Engineer: The target is the peptidoglycan-associated lipoprotein Pal from Thermodesulfobacteriota.

Target sequence: MQSTPAPEPRSLTESEIREQQRKQVQREVGNMIFFAFNSYELTPESRNILSTKADSLKKYSLFNLVIEGHCDERGTSEYNLALGERRAKASQQFLNHLGVAGERLTVVSCGKERPQDTGHSEAAWSKNRRDEFKIQN

Starting binder: MSKKKRKKIKKELKETLKAIALASEMFTEALLYLDEVAMNKDKVSEEEIEKAKKKVKSIDKMLDNLHEEENKLHKKLKQ

Here is the predicted structure of the unmutated complex.
Amino acid sequence: MQSTPAPEPRSLTESEIREQQRKQVQREVGNMIFFAFNSYELTPESRNILSTKADSLKKYSLFNLVIEGHCDERGTSEYNLALGERRAKASQQFLNHLGVAGERLTVVSCGKERPQDTGHSEAAWSKNRRDEFKIQN
Amino acid sequence: MSKKKRKKIKKELKETLKAIALASEMFTEALLYLDEVAMNKDKVSEEEIEKAKKKVKSIDKMLDNLHEEENKLHKKLKQ
């Protein structure tokens, strides 16, 4: 007994193709970088991670990036808002150096308001001193 | 580009990097002062807190300008 023929595979719409690309680019640029206490300095590891992001962003020129700077809980909100902004700008400046146009890069400081880990130890704080990277439509 | 011109650009880049290092130290000092002032809100005026914020923002802008100059010099070396 012959089964019915398989349905013809449907073509992806332009919207579906763009969404697949967004997911791929988010995977390529989404890993975080981390900072030492009171620092916005990019470590060699962070520069390597950012270099990979720059390659992806240049390959997929339709996508923009939001860079969020984050801090651990120590210090005032005012201190951490300023430090977070500088952390995000450090990433922005380095990506711009590698050829990603500045208008594609938006920086936001979250200060200490969005902890990855709410604990009160160096183990938690080291996870909070970070930049996060999110693809924007 | 000539060897002489490339050497001049590398010298300018070295001086720009020195300026960035100094401005980064100034930024850290300004941040710590802002933290101290904000921590003692009941002992300082709102004017003093705003002055500390403006100092941080001023040095932050200086760093932005220096990094832009650094990027321009790197681009010249790649030509």

Analyst: Every structure and binding effect here is computed, not measured.

Engineer: Do the binder replacements M39→E, D60→S and K75→R bring stronger predicted binding than the starting design has?

Analyst: Yes, stronger, and all three carry forward. D60, on the binder's second helix, forms salt bridges with target R86 and K89 but sits near the like-charged E85. Serine gives up the bridges, hydrogen-bonds to R86 and plausibly relieves that repulsion. Position 39 only grazes target T76 and position 75 has no steady contact, though neither can be ruled out.

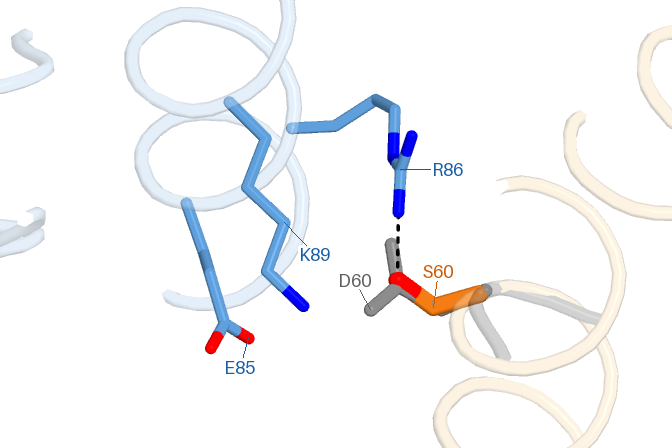
D60→S beside target E85, R86 and K89, with the old side chain gray, the new one orange and target residues blue. Each close-up shows one of several predicted models, with close polar atoms joined by dashes; some don't hold up in repeat predictions, and the text doesn't count them.

Engineer: With F27→V, K41→H and D64→S, is the binder predicted to become less sticky?

Analyst: Yes, far less, with no reliable placement on the target. First-helix F27 rests against target Y40 and R86, loop residue K41 pairs with target E78, and second-helix D64 bridges to target R86 and K89. Shrinking the ring and removing both charges could undermine all these contacts.

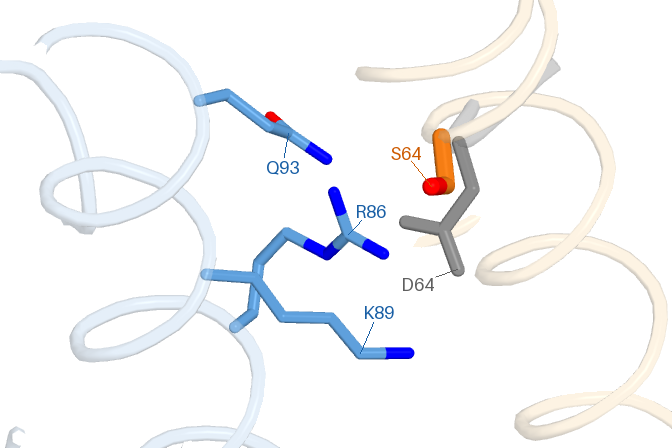
D64→S overlaid on the earlier pose, with target R86, K89 and Q93.

Engineer: Say we put in F27→L and E68→D. Predicted gain, loss or no real change?

Analyst: A large loss. Leucine still meets target Y40 and R86, and position 68 has no steady contact either way. Binder L31 slips off target L83 and binder D64 no longer nestles against K89, but these shifts hardly explain so large a drop.

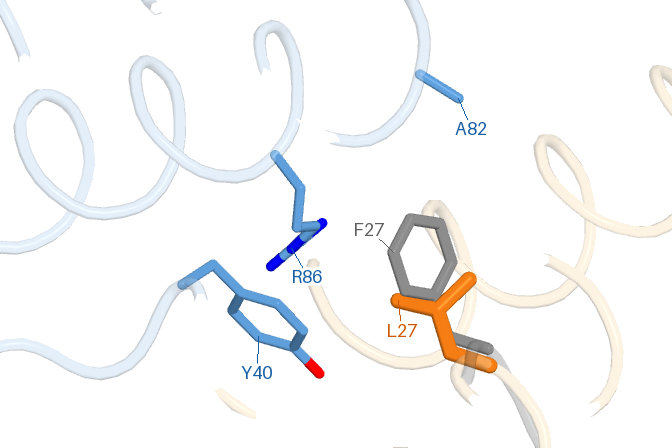
F27→L with target Y40, A82 and R86.

Engineer: How does D64→N with E68→A stack up against the best design so far?

Analyst: Far behind in the prediction, with no dependable binding position. Asparagine keeps aspartate's shape but lacks the charge for salt bridges to target R86 and K89. That is the likelier cause, since E68 holds no steady contact.

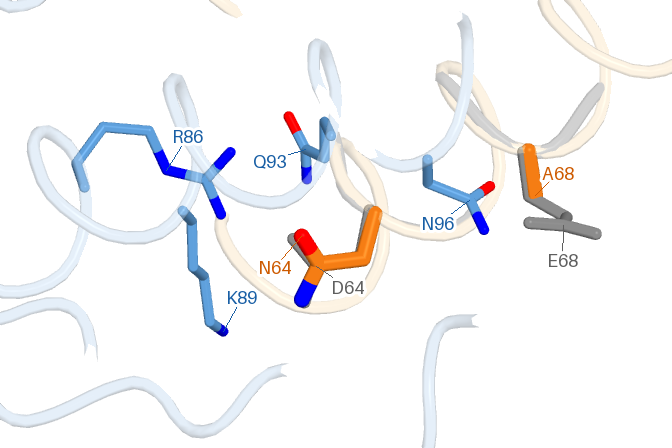
D64→N and E68→A overlaid on the earlier pose, with target R86, K89, Q93 and N96.

Engineer: Do F27→D, H67→N and R75→S strengthen predicted binding?

Analyst: No, it about matches the best design so far, which stays. D27 hydrogen-bonds to target Y40 and forms a salt bridge with R86, while second-helix N67 adds a hydrogen bond to target Q93. Position 75 remains unengaged, and binder S24 loses its bond to Y40. Polar contacts may be compensating for the missing ring.

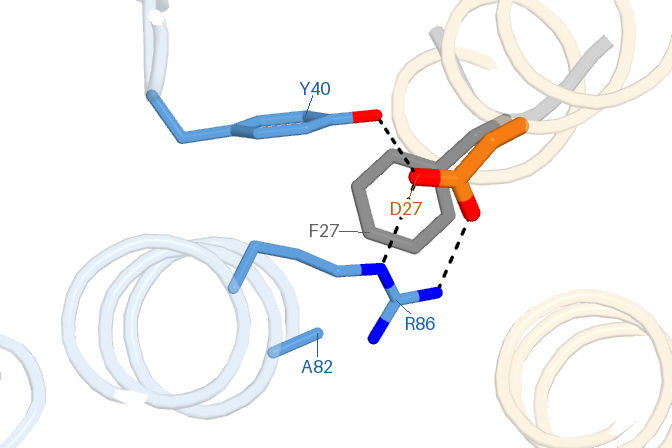
F27→D with target Y40, A82 and R86.

Engineer: Would L34→Q, H67→K and R75→Q be expected to make it less sticky?

Analyst: Yes, much less, and its position becomes uncertain. First-helix L34 lies against target E78, and H67 against target Q93. Glutamine may supply poorer packing, and lysine may bring positive charge too near target R86.

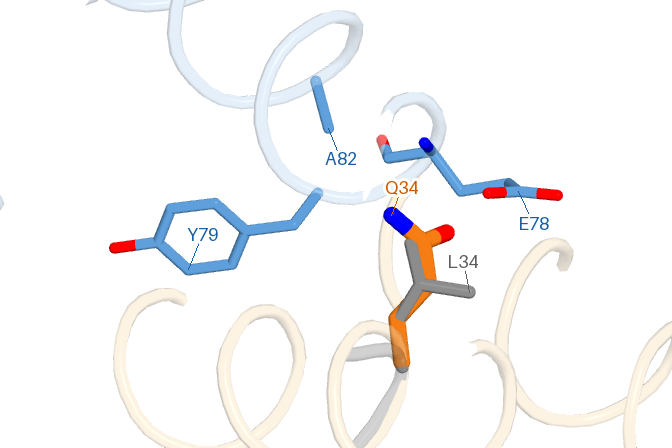
L34→Q overlaid on the earlier pose, with target E78, Y79 and A82.

Engineer: Suppose we make L34→V, K57→M and R75→L. Gain, loss or no real change?

Analyst: A large predicted loss, without a trustworthy pose. Of these binder residues, only L34 steadily touches the target. Valine is shorter and less suited to helices, so it may fail to reach target E78.

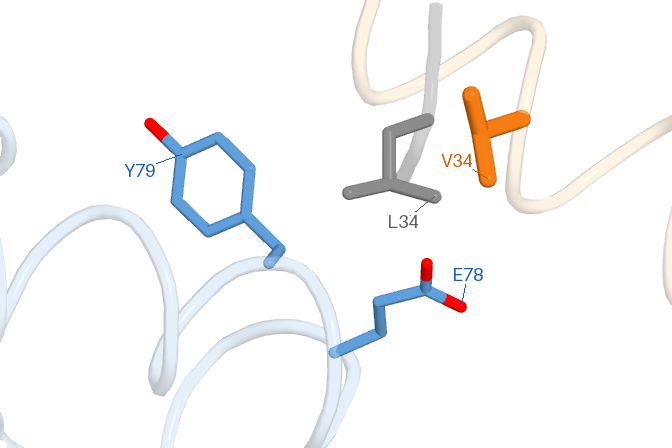
L34→V with target E78 and Y79.

Engineer: Where does the variant with D35→V, K41→E and E68→Y stand?

Analyst: Far behind, as modelled, with no convincing fit. First-helix D35 hydrogen-bonds to target T76, including its backbone, and leans on Y79. Valine's side chain cannot make those bonds, and E41 would face target E78 with a like charge. Either could be responsible.

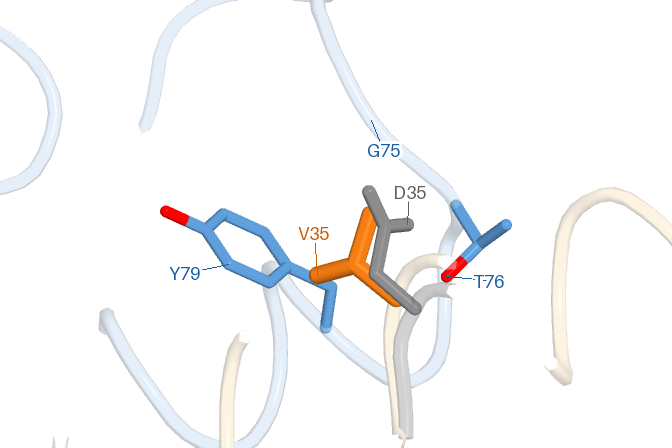
D35→V overlaid on the earlier pose, with target G75, T76 and Y79.

Engineer: Do L32→N, D35→N and H74→F give stronger predicted binding?

Analyst: No, about the same, so they are not kept. N35 preserves the bonds to target T76 and the contact with Y79, suggesting that hydrogen bonding matters more here than charge. N32 merely brushes target N38 and Y79, and F74 rests on target H97 as the histidine does.

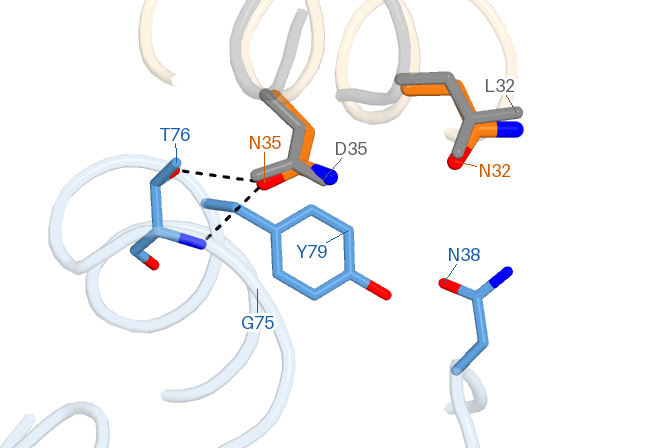
D35→N and L32→N with target N38, G75, T76 and Y79.

Engineer: With F27→Y, K57→Q and E68→D, does predicted stickiness fall?

Analyst: Yes, sharply, and no reliable pose emerges. Only F27 has steady target contacts to lose. Tyrosine's hydroxyl may sit badly near target Y40 and R86, but E68→D also appears in an earlier losing trial, so the cause is unresolved.

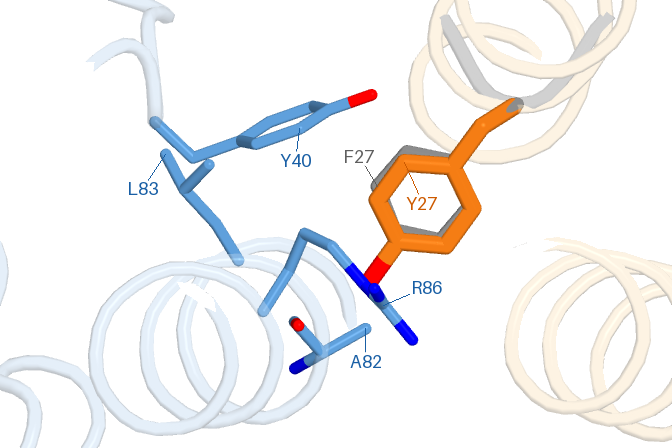
F27→Y overlaid on the earlier pose, with target Y40, A82, L83 and R86.

Engineer: Say we combine F27→L, A38→S and E39→V. Gain, loss or no real change?

Analyst: A large computed loss. L27 retains target Y40 and R86, first-helix S38 touches target T76 and E78 as alanine does, and V39 settles against T76. Binder S24 and L31 lose Y40 and L83 respectively, but that also happens in the level trial containing F27→D. The contacts leave this unexplained.

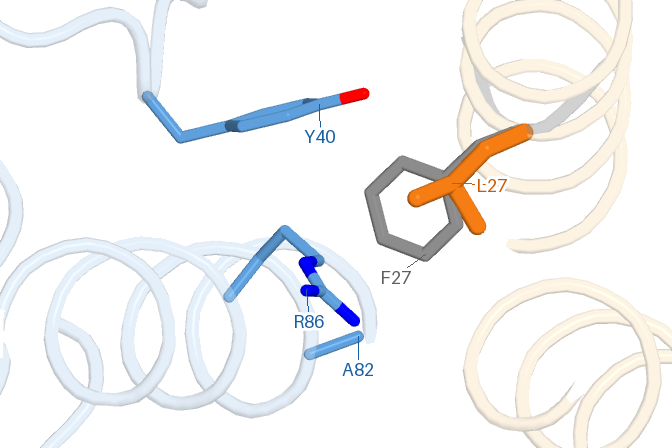
F27→L with target Y40, A82 and R86.

Engineer: How does L31→R with D64→E compare with the best design so far?

Analyst: It is predicted to fall far behind, with no settled placement. First-helix L31 sits against target Y79 and L83, a greasy patch poorly suited to arginine. E64 keeps its charge, but its extra length might misalign the bridges to target R86 and K89.

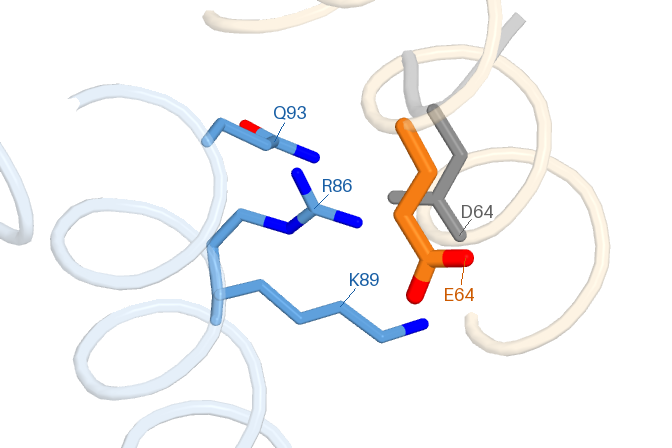
D64→E overlaid on the earlier pose, with target R86, K89 and Q93.

Engineer: Are L31→M, A38→R and K53→H expected to tighten binding?

Analyst: No, it weakens greatly and the pose is uncertain. A38 fits against target T76 and E78, where bulky arginine may not find room. Methionine keeps position 31 hydrophobic but changes its shape, and second-helix K53 only skims target E78. Crowding is a reasonable guess.

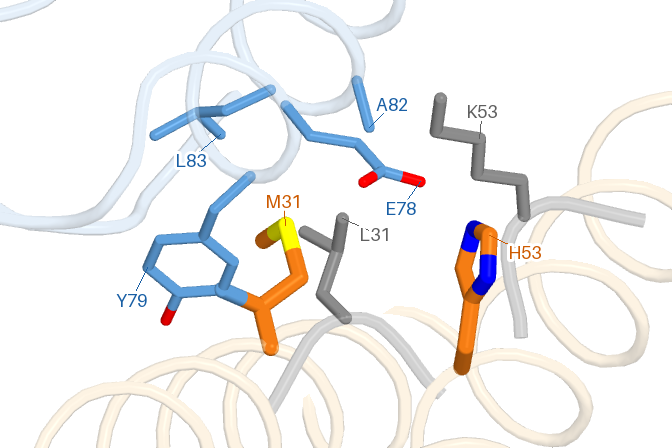
L31→M and K53→H with target E78, Y79, A82 and L83.

Engineer: With F27→W, T28→H and D35→N, does the model show a less sticky binder?

Analyst: No, a stickier one, and this becomes the best design so far. The broader W27 keeps target Y40 and R86 and also reaches L83, which binder L31 releases. T28 has no steady contact, whereas H28 hydrogen-bonds to the backbone of target N38 and lies against Y40. Binder N71 loses its bond to target H97. Since N35 only preserves existing contacts, the gain probably comes from W27, H28 or both.

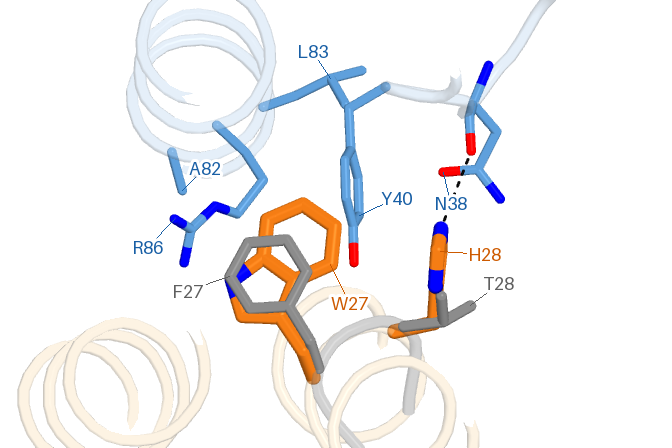
F27→W and T28→H with target N38, Y40, A82, L83 and R86.

Engineer: Say we introduce K53→S and S60→A. Gain, loss or no real change?

Analyst: A large predicted loss. Alanine keeps the backbone bond to target R86 but lacks serine's hydroxyl and its hydrogen bond. Position 53 also loses its faint touch on target E78. The hydroxyl seems the likelier cause, though this trial cannot separate them.

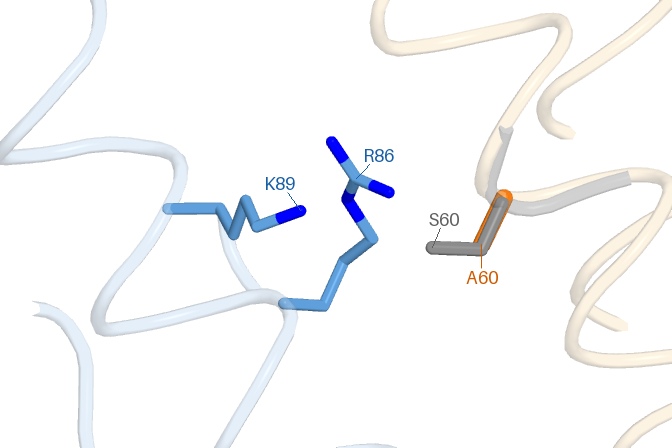
S60→A with target R86 and K89.

Engineer: How do L31→W, N35→V and D64→Y measure up?

Analyst: Far behind in predicted binding, with no credible pose. Tryptophan may crowd target Y79, valine cannot reproduce the hydrogen bonds to target T76, and tyrosine lacks the charge to pair with target R86 and K89.

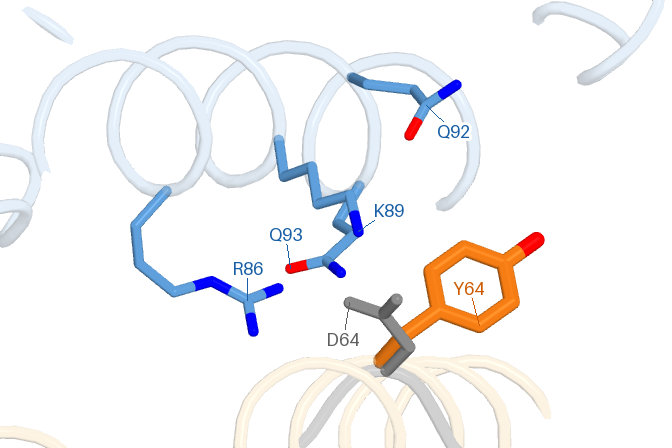
D64→Y overlaid on the earlier pose, with target R86, K89, Q92 and Q93.

Engineer: Do K41→R and H67→E bring stronger predicted binding than the best design so far has?

Analyst: Yes, stronger, and both are kept. R41 maintains the salt bridge to target E78. E67 still touches target Q93 and adds a salt bridge to R86, a plausible source of the gain. Binder N71 regains its bond to target H97, while binder D64 loses one to Q93.

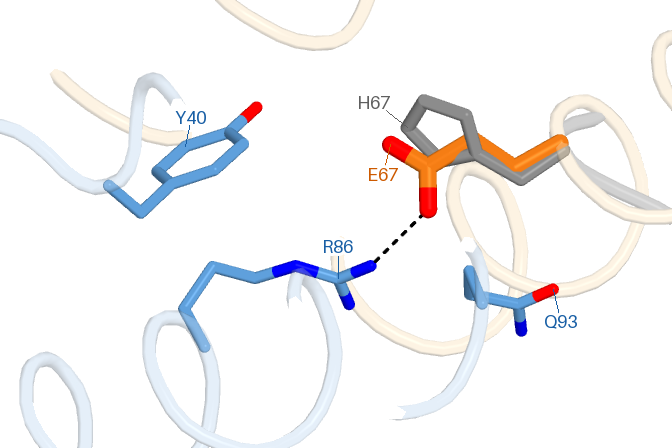
H67→E with target Y40, R86 and Q93.

Engineer: Which design is best overall?

Analyst: That one, carrying F27→W, T28→H, D35→N, M39→E, K41→R, D60→S, H67→E and K75→R. It has a confidently modelled interface and is predicted to bind far better than the start.

Final binder: MSKKKRKKIKKELKETLKAIALASEMWHEALLYLNEVAENRDKVSEEEIEKAKKKVKSISKMLDNLEEEENKLHRKLKQ

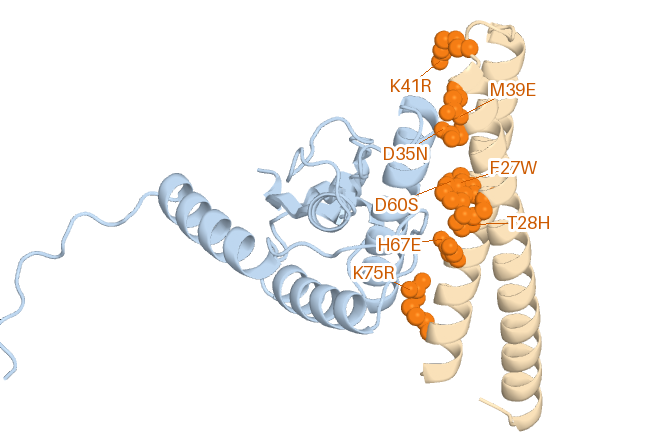
The final complex, with the target pale blue, the binder pale orange and side chains that differ from the start as orange spheres.

Engineer: What does this target want from a binder?

Analyst: On the binder's first helix, the predictions favor W27 against target Y40, L83 and R86, with S24 and H28 hydrogen-bonding around Y40 and N38. They favor leucines at 31 and 34 against target Y79 and E78, asparagine or aspartate at 35 for T76, and a small alanine at 38. Loop position 41 suits a positive charge facing target E78.

On the second helix, they favor surrounding target R86 with S60, L63 and the acidic D64 and E67, with D64 also pairing with K89. Binder N71 and H74 meet target H97.

Because the replacements come in groups, the cautions are tentative. The predictions argue against replacing D64, L31 or L34, and against valine at 35, alanine at 60 or an acid at 41. Position 27 follows no simple size rule: aspartate appears in a level variant, while valine, leucine and tyrosine appear only in much weaker ones.